A binder for the Nudix hydrolase domain-containing protein from Corynebacterium faced a mixed chemical problem. The site combined nonpolar side chains on β-strands with serines, exposed backbone groups and acidic residues on the surrounding loops and helices. Covering such a surface means burying hydrocarbon without stranding polar groups away from water. All structures and outcomes below were computed by a prediction model, and none was measured.

Target sequence: MSENPTSPSSTADISEIVAIVLRDTHGRVLVIRATSTPEFVLPFGSIDTTIDPARAAQLIAHEAVRAVIDMSKLRRLATYVSSAANGAPETIHAHVYVYEEEISVAHPDKEIAELAWVDPAAPDVEIAPLLKERVFPAL

Starting minibinder: GYSAEELYRRLKAADPSASPSRIERAFRRALRALLRAGLVSEEEAEEIRREFRRLYLEAMAPFWRGR

Backbone model:
């Protein structure tokens, strides 16, 4: 009876997240930050692997910023793999979607997050490296 | 009563290798169960959910800083 060979085990958990690019009528991108952190990021949330990522993006838009979006107007931009800057062993797989219609209303949960609308070519607030260096150039 | 920090600690202790995103999903299930059992009110659950969202955003910040 043949068995698989024993191999060194290396396990790090992978976080599957969805993040969404939402634009206003001026082409600015909606970004958020936790009040305890200096950098702005995209609205995002976790997904379990059994949920359609576009449906997850619709839910996350509503949960994070109360945006009601039409799932049929989402376009997948890319998946970004990132390791934590603090050396934690986990990685993320960030599935980034772009909403192909402008929105005019977004409501923060002001107790936990700050919102800003930024020009992705010339942001006027501190943008996290993953967003500034990888996502924004791809828009 | 229940707090987001206590729930986070208990969920992490039960699965020490869990990423912040896996903990966040387990938190959603746990809070829903507490609501269904009548152990927290809708108002209490909303406060706990808000507090946990803050913890989750903080926990994920290093990944947005990564390359």
């Amino acid at each position: 009876m043949s068995e698989n060979p024993t191999s060194p085990s290396s396990t790090a958990d992978i976080s599957e997240i969805v993040a969404i690019v939402l634009r206003d009528t001026h082409g600015r991108v909606l970004v958020i930050r936790a009040t305890s952190t200096p950098e702005f990021v995209l609205p995002f949330g976790s997904i379990d692997t059994t949920i359609d990522p576009a449906r997850a993006a619709q839910l996350i838009a509503h949960e994070a910023v109360r945006a009601v979006i039409d799932m049929s107007k989402l376009r997948r931009l890319a998946t970004y793999v990132s390791s934590a800057a603090n050396g934690a062993p986990e990685t993320i797989h960030a599935h980034v979607y772009v909403y192909e219609e402008e929105i005019s209303v977004a409501h923060p949960d002001k107790e936990i997050a700050e919102l800003a609308w930024v020009d992705p070519a010339a942001p006027d607030v501190e943008i996290a490296p993953l967003l500034k260096e990888r996502v924004f150039p791809a828009l | 009563g229940y707090s987001a920090e206590e729930l986070y600690r208990r969920l992490k202790a039960a699965d020490p290798s869990a990423s912040p995103s896996r903990i966040e999903r387990a938190f959603r299930r746990a809070l829903r169960a507490l609501l269904r059992a009548g152990l927290v009110s809708e108002e209490e659950a909303e406060e706990i959910r808000r507090e946990f969202r803050r913890l989750y955003l903080e926990a994920m910040a290093p990944f947005w800083r990564g390359r």

The 67-residue binder met the target mainly through its second and third helices. Each variant was built on the template, the best design up to that point, and compared with it. Mutations always refer to the binder, and target residues are identified as such.

The S21V, R25Q, Y56F variant was predicted to bind the target better. In helix 2, S21 had hydrogen-bonded to target S15, whereas valine lay against target S15, I17 and I92. Residue 25 left target D48 and hydrogen-bonded to the backbone of target I47. In helix 3, F56 gave up the tyrosine's hydrogen bond but covered target F44 and G45. A better nonpolar fit plausibly contributed, although no mutation was isolated. This variant became the template.

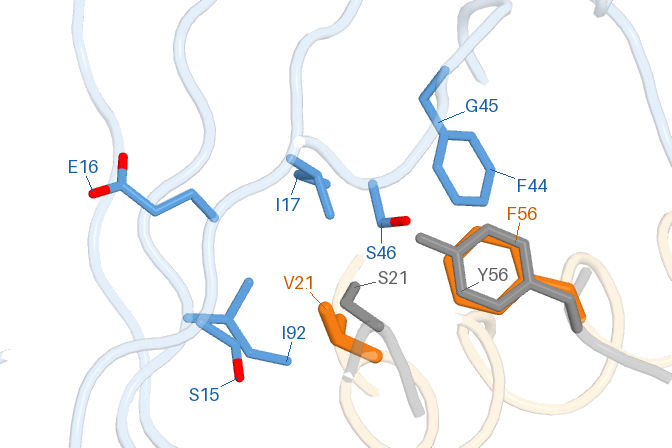
S21V and Y56F near target S15, I17, I92, F44 and G45, with old side chains gray, new ones orange and target residues blue. Dashes in these pictures mark polar contacts in a single prediction; the text counts only contacts that most of the models share.

S19D, L57E and R65Y together were expected to be detrimental to binding. Loop residue 19 exchanged its hydrogen bond with target E90 for one with target S15. In helix 3, L57 had touched target I32, A34 and F44, but glutamate kept only F44, and Y65 lost the salt bridge to target E39. A carboxylate presumably suited that nonpolar patch poorly. The template was retained.

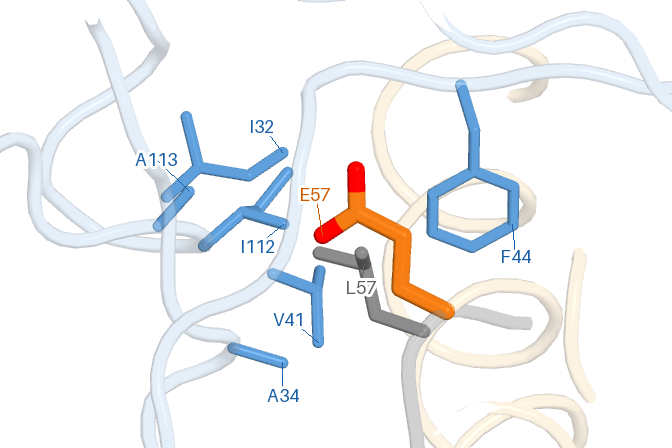
L57E beside target I32, A34 and F44.

R22M, E46Q, M60F and R67H were predicted to leave a much poorer binder. Neutral M22 and Q46 could not preserve the salt bridges to target E90 and R66, respectively. F60 met the same target residues as methionine (I17, F44 and I92), and the terminal residue remained peripheral. Lost charge pairing or the rigid ring may have been responsible.

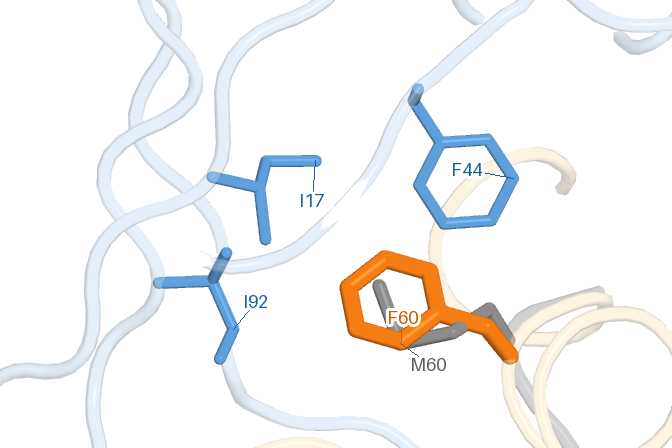
M60F among target I17, F44 and I92.

Predicted affinity after V21A, E24K, Q25R and F56W stood far below that of the template. Alanine was too short to reach target I17 and I92, K24 lost the hydrogen bond to target S46, and R25 lost that to the target backbone. W56 still covered target F44 and G45, so the clearest damage lay along helix 2.

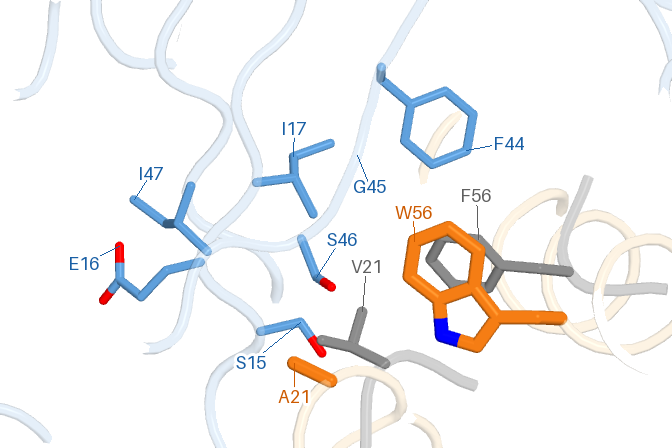
V21A and F56W near target S15, I17, F44, G45 and S46.

The V21N, Q25R, F56Y, L57F variant was predicted to bind worse. N21 hydrogen-bonded to the backbone of target E16 but abandoned target I17 and I92, and R25 only grazed target I47. Y56 kept the phenylalanine's partners, while F57 lost target A34. The new hydrogen bond apparently did not repay these losses.

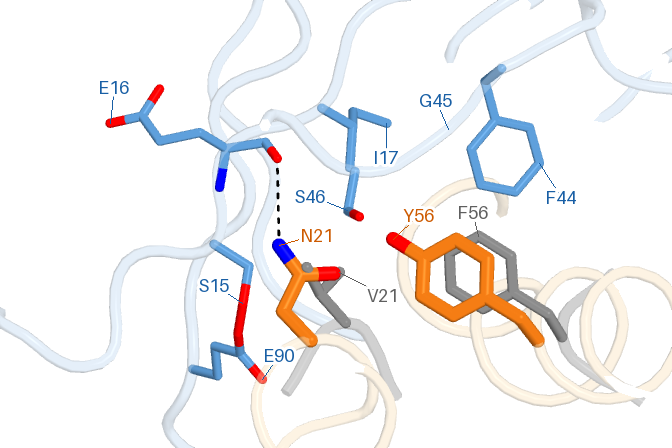
V21N and F56Y near target S15, E16, I17, F44 and G45.

The G38E, F56W, M60V, R65Y variant was computed to bind far worse. The model could not place it reliably, so its contacts were unknown. The mutations altered a loop glycine away from the interface, both F56 and M60 over target F44, and the arginine paired with target E39.

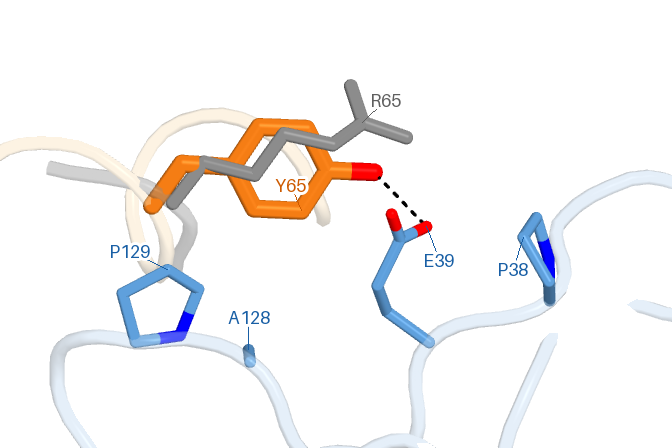
R65Y with target P38, E39 and P129.

Q25K, R49F, F56H and L57E were expected to be very detrimental to binding. K25 preserved the hydrogen bond to the backbone of target I47, and F49 merely brushed target E63. H56 lost target G45, while E57 lost target I32 but hydrogen-bonded to the backbone of target A34. Placing two more polar side chains against target F44 probably carried a desolvation cost.

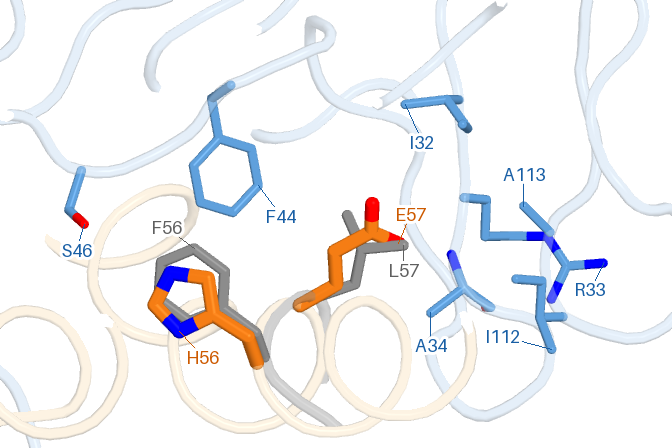
L57E and F56H around target I32, A34 and F44.

S19Y, Q25I and R54K were predicted to make a poorer binder. Y19 extended over target A84, E90 and I92, and K54 added a hydrogen bond to the backbone of target E111. However, I25 could not hydrogen-bond through its side chain, V21 lost target I92, and R28 lost its salt bridge to target E63. The tyrosine may simply have competed with V21 for the same surface.

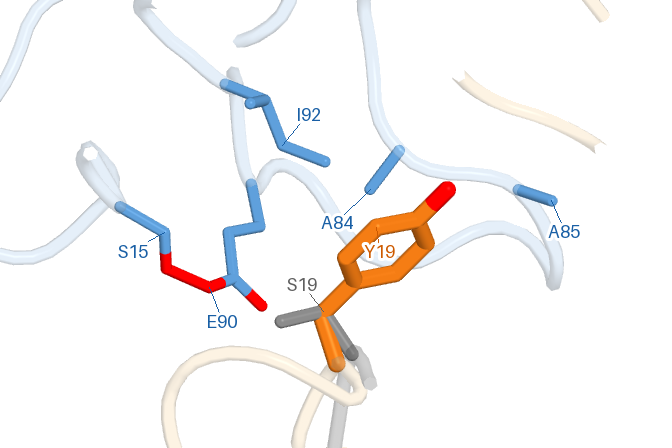
S19Y beside target A84, E90 and I92.

Modelled affinity after R53K, W64Y and R65Y fell far below the template's. Near the end of helix 3, W64 had nestled among target A19, V41, L42, F44 and L130, with a backbone hydrogen bond to L130. The smaller tyrosine reached only target V41, F44 and A128, suggesting an underfilled pocket. Y65 also lost the salt bridge, and K53 sat near the like charge of target R66.

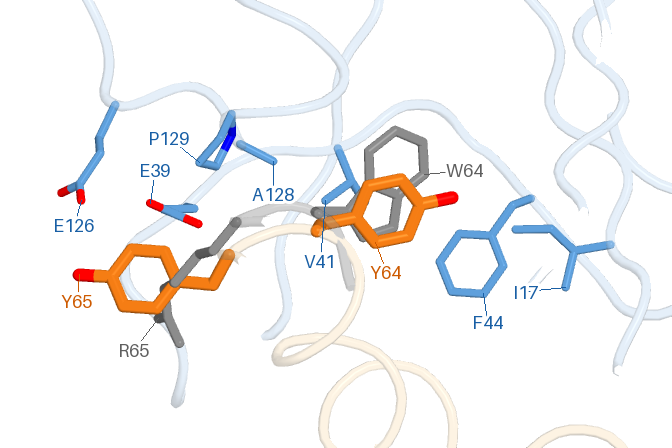
W64Y and R65Y near target E39, V41, F44 and P129.

The D15G, M60L, R65Y variant was expected to bind much worse. Loop position 15 had no lasting contact in either form. Branched L60 retained target F44 but lost the methionine's reach to target I17 and I92. Y65 still rested against target E39 and P129, yet could not supply the positive charge that had complemented the glutamate.

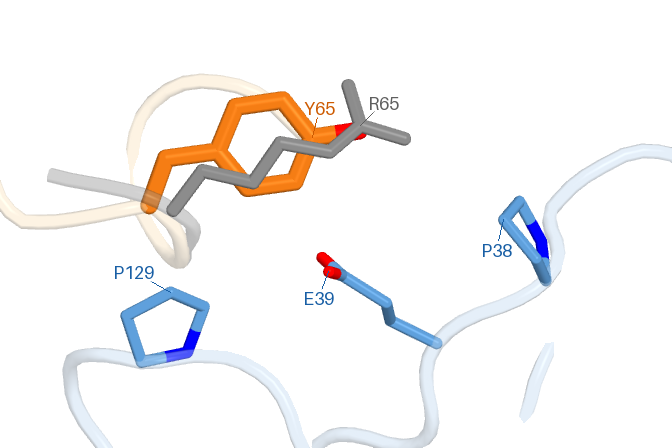
R65Y beside target E39 and P129.

The S17D, V21A, W64R, R65L variant was predicted to bind far worse. No dependable binding geometry emerged. Besides altering a peripheral loop serine, the mutations shortened V21, replaced the pocket-filling W64 with a charged residue and removed the partner of target E39. Any of these could have weakened docking.

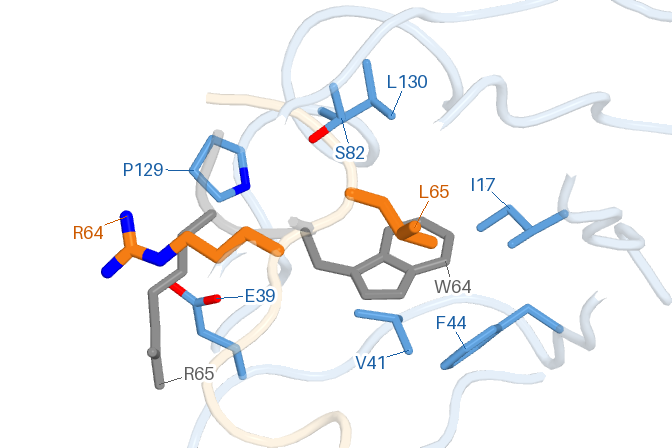
W64R and R65L with target E39, V41, F44 and L130.

R22K, E24D, R28L and L57M were expected to be beneficial for binding. K22 preserved the salt bridge to target E90, and the shorter D24 lay against target S46 while keeping its hydrogen bond. L28 relinquished target E63, which paired with binder R49 instead, and Q25 now hydrogen-bonded to target S46. M57 added target R33 to the leucine's partners, I32, A34 and F44, perhaps because its flexible chain followed the surface more closely. All four mutations passed into the new template, their separate contributions unresolved.

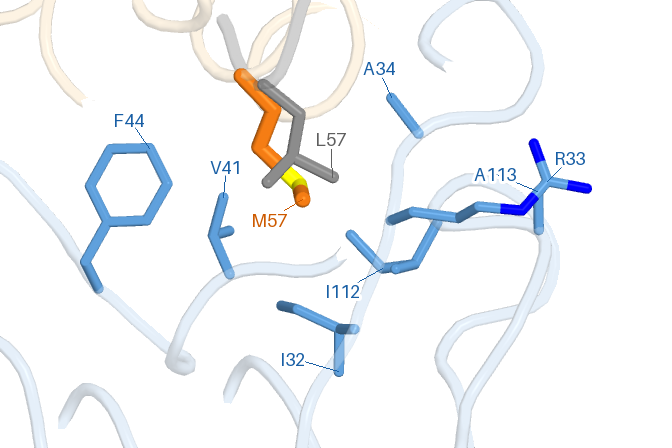
L57M against target I32, R33, A34 and F44.

Y8W, D15N and L39E were predicted to leave binding essentially unchanged. These positions, in helix 1 and the loops, made no steady contact with the target before or after. The salt bridge from K22 to target E90 disappeared without evident cost, suggesting that it was dispensable here. The template stayed as it was.

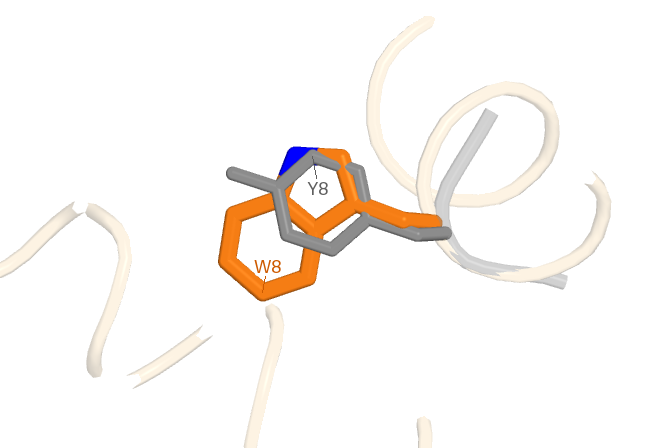
Y8W, with no target residue close enough to be drawn.

Computed affinity after Q25R, F56W and M57R lay far below that of the template. R25 lost the hydrogen bonds to target S46, while W56 kept the phenylalanine's partners. R57 formed a salt bridge with target E111 but left target I32, R33 and A34. An exposed ion pair was probably a poor exchange for that nonpolar cover.

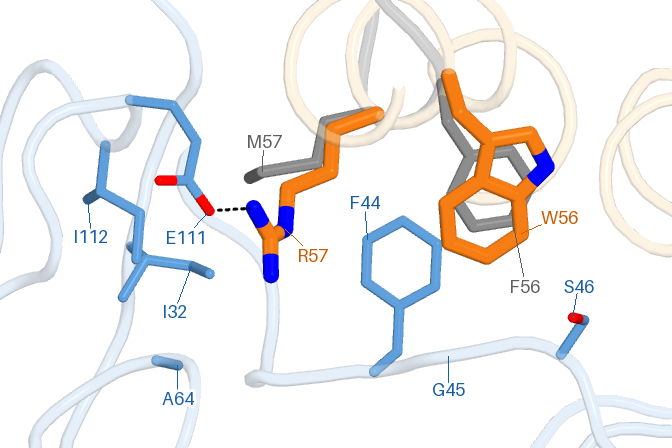
M57R and F56W near target I32, F44, G45 and E111.

The F56N, M57F, W64Y variant was expected to bind much worse. The binder shifted on the target, and small, polar N56 lost its hold on target F44, G45 and S46. F57 retained the methionine's partners, but Y64 lost target A19, V41 and L42. Shrinking both aromatic anchors plausibly loosened helix 3.

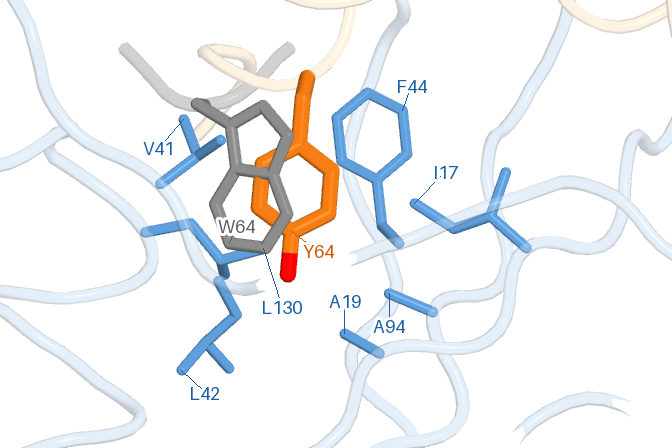
W64Y among target A19, V41, L42, F44 and L130.

The S19T, K22I, E51L, R53L variant was predicted to bind far worse. T19 behaved like serine, but I22 lost target E90. In this template, R53 in helix 3 formed a salt bridge with target E63 and hydrogen-bonded to the backbone of target F44; leucine could do neither and touched target A64 instead. L51 removed a likely repulsion from target E111, apparently too little to compensate.

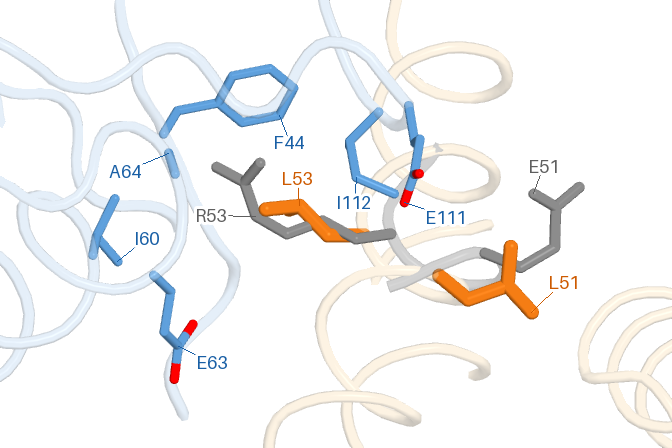
R53L and E51L near target F44, E63, A64 and E111.

Q25S, R50E and F56E were computed to be highly detrimental to binding. Serine was too short to maintain the hydrogen bonds to target S46. R50 had paired with target D109 and E111, whereas E50 paired with target R66 but faced the like charge of D109. E56 put a carboxylate against target F44 and lost target G45 and S46. Both glutamates seemed mismatched to their surroundings.

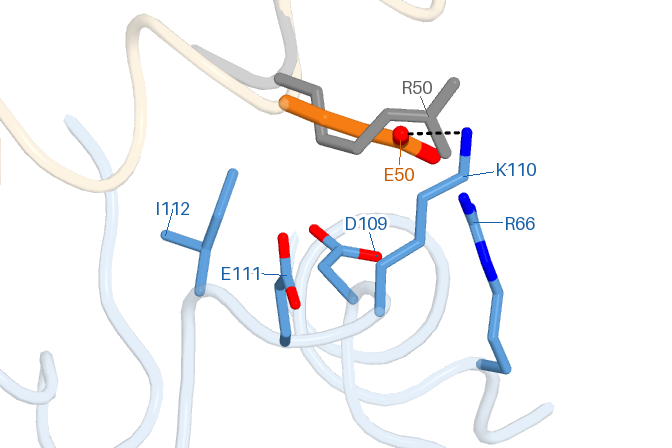
R50E among target R66, D109 and E111.

K22H, M57Q and P62Y were predicted to yield a poorer binder. H22 traded the salt bridge to target E90 for a hydrogen bond to target S15, and residue 62 moved from target A85 to A88 and P89. Q57, although similar to methionine in length, retained only target F44, suggesting that length without nonpolar character was insufficient.

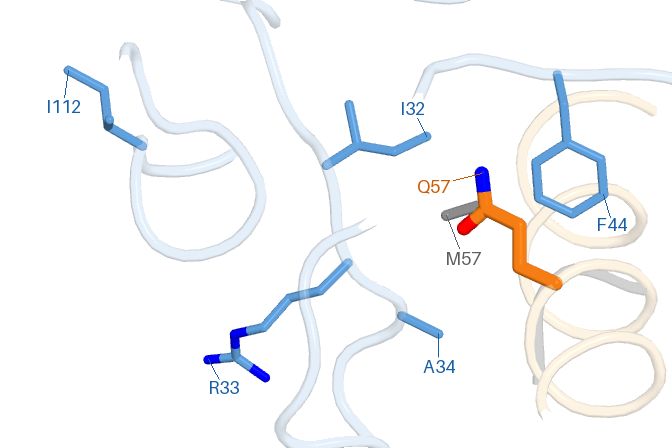
M57Q beside target I32, R33, A34 and F44.

Expected affinity after R53L, F56I and R67T stood far below the template's. L53 touched target E63 and A64 but lacked the arginine's salt bridge and hydrogen bond. I56 kept only target F44, and T67 remained peripheral. Hydrophobicity alone apparently replaced neither a guanidinium group nor a flat ring.

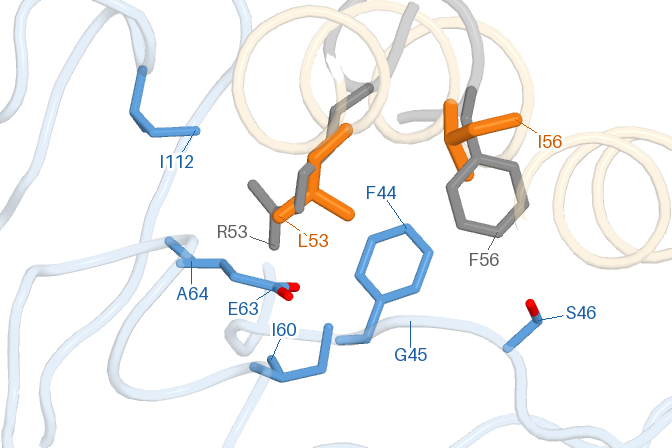
R53L and F56I near target F44, G45, S46 and E63.

The best design overall therefore carried S21V, R22K, E24D, R25Q, R28L, Y56F and L57M. Its modelled interface was confident, and it was predicted to bind better than the starting design.

Final sequence: GYSAEELYRRLKAADPSASPVKIDQAFLRALRALLRAGLVSEEEAEEIRREFRRLFMEAMAPFWRGR

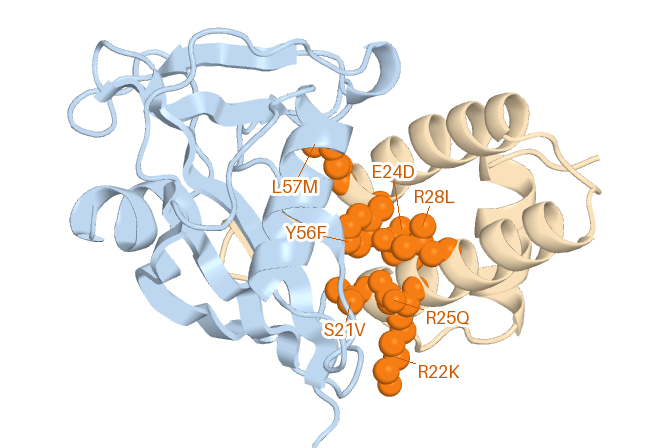
The final complex, with the target pale blue, the binder pale orange and side chains that differ from the start shown as orange spheres.

Because mutations were always combined, the preferences of single positions remained inferences. The predictions favored a nonpolar core around target F44, built from a flat phenylalanine at binder position 56, flexible methionines at 57 and 60, and tryptophan at 64 in the pocket lined by target A19, V41, L42 and L130. Binder V21 and the never-mutated F63 extended this cover over target I17 and I92.

Around that core, the predictions favored D24 and Q25 as hydrogen-bond partners for target S46, and positive charges facing the acidic rim: R49 and R53 at target E63, R50 at target D109 and E111, R65 at target E39 and, less critically, K22 at target E90. They disfavored charged or strongly polar residues at binder positions 21, 56 and 57, replacement of M60 or W64, and loss of arginine at 50, 53 or 65, even when the substitute made new contacts of its own.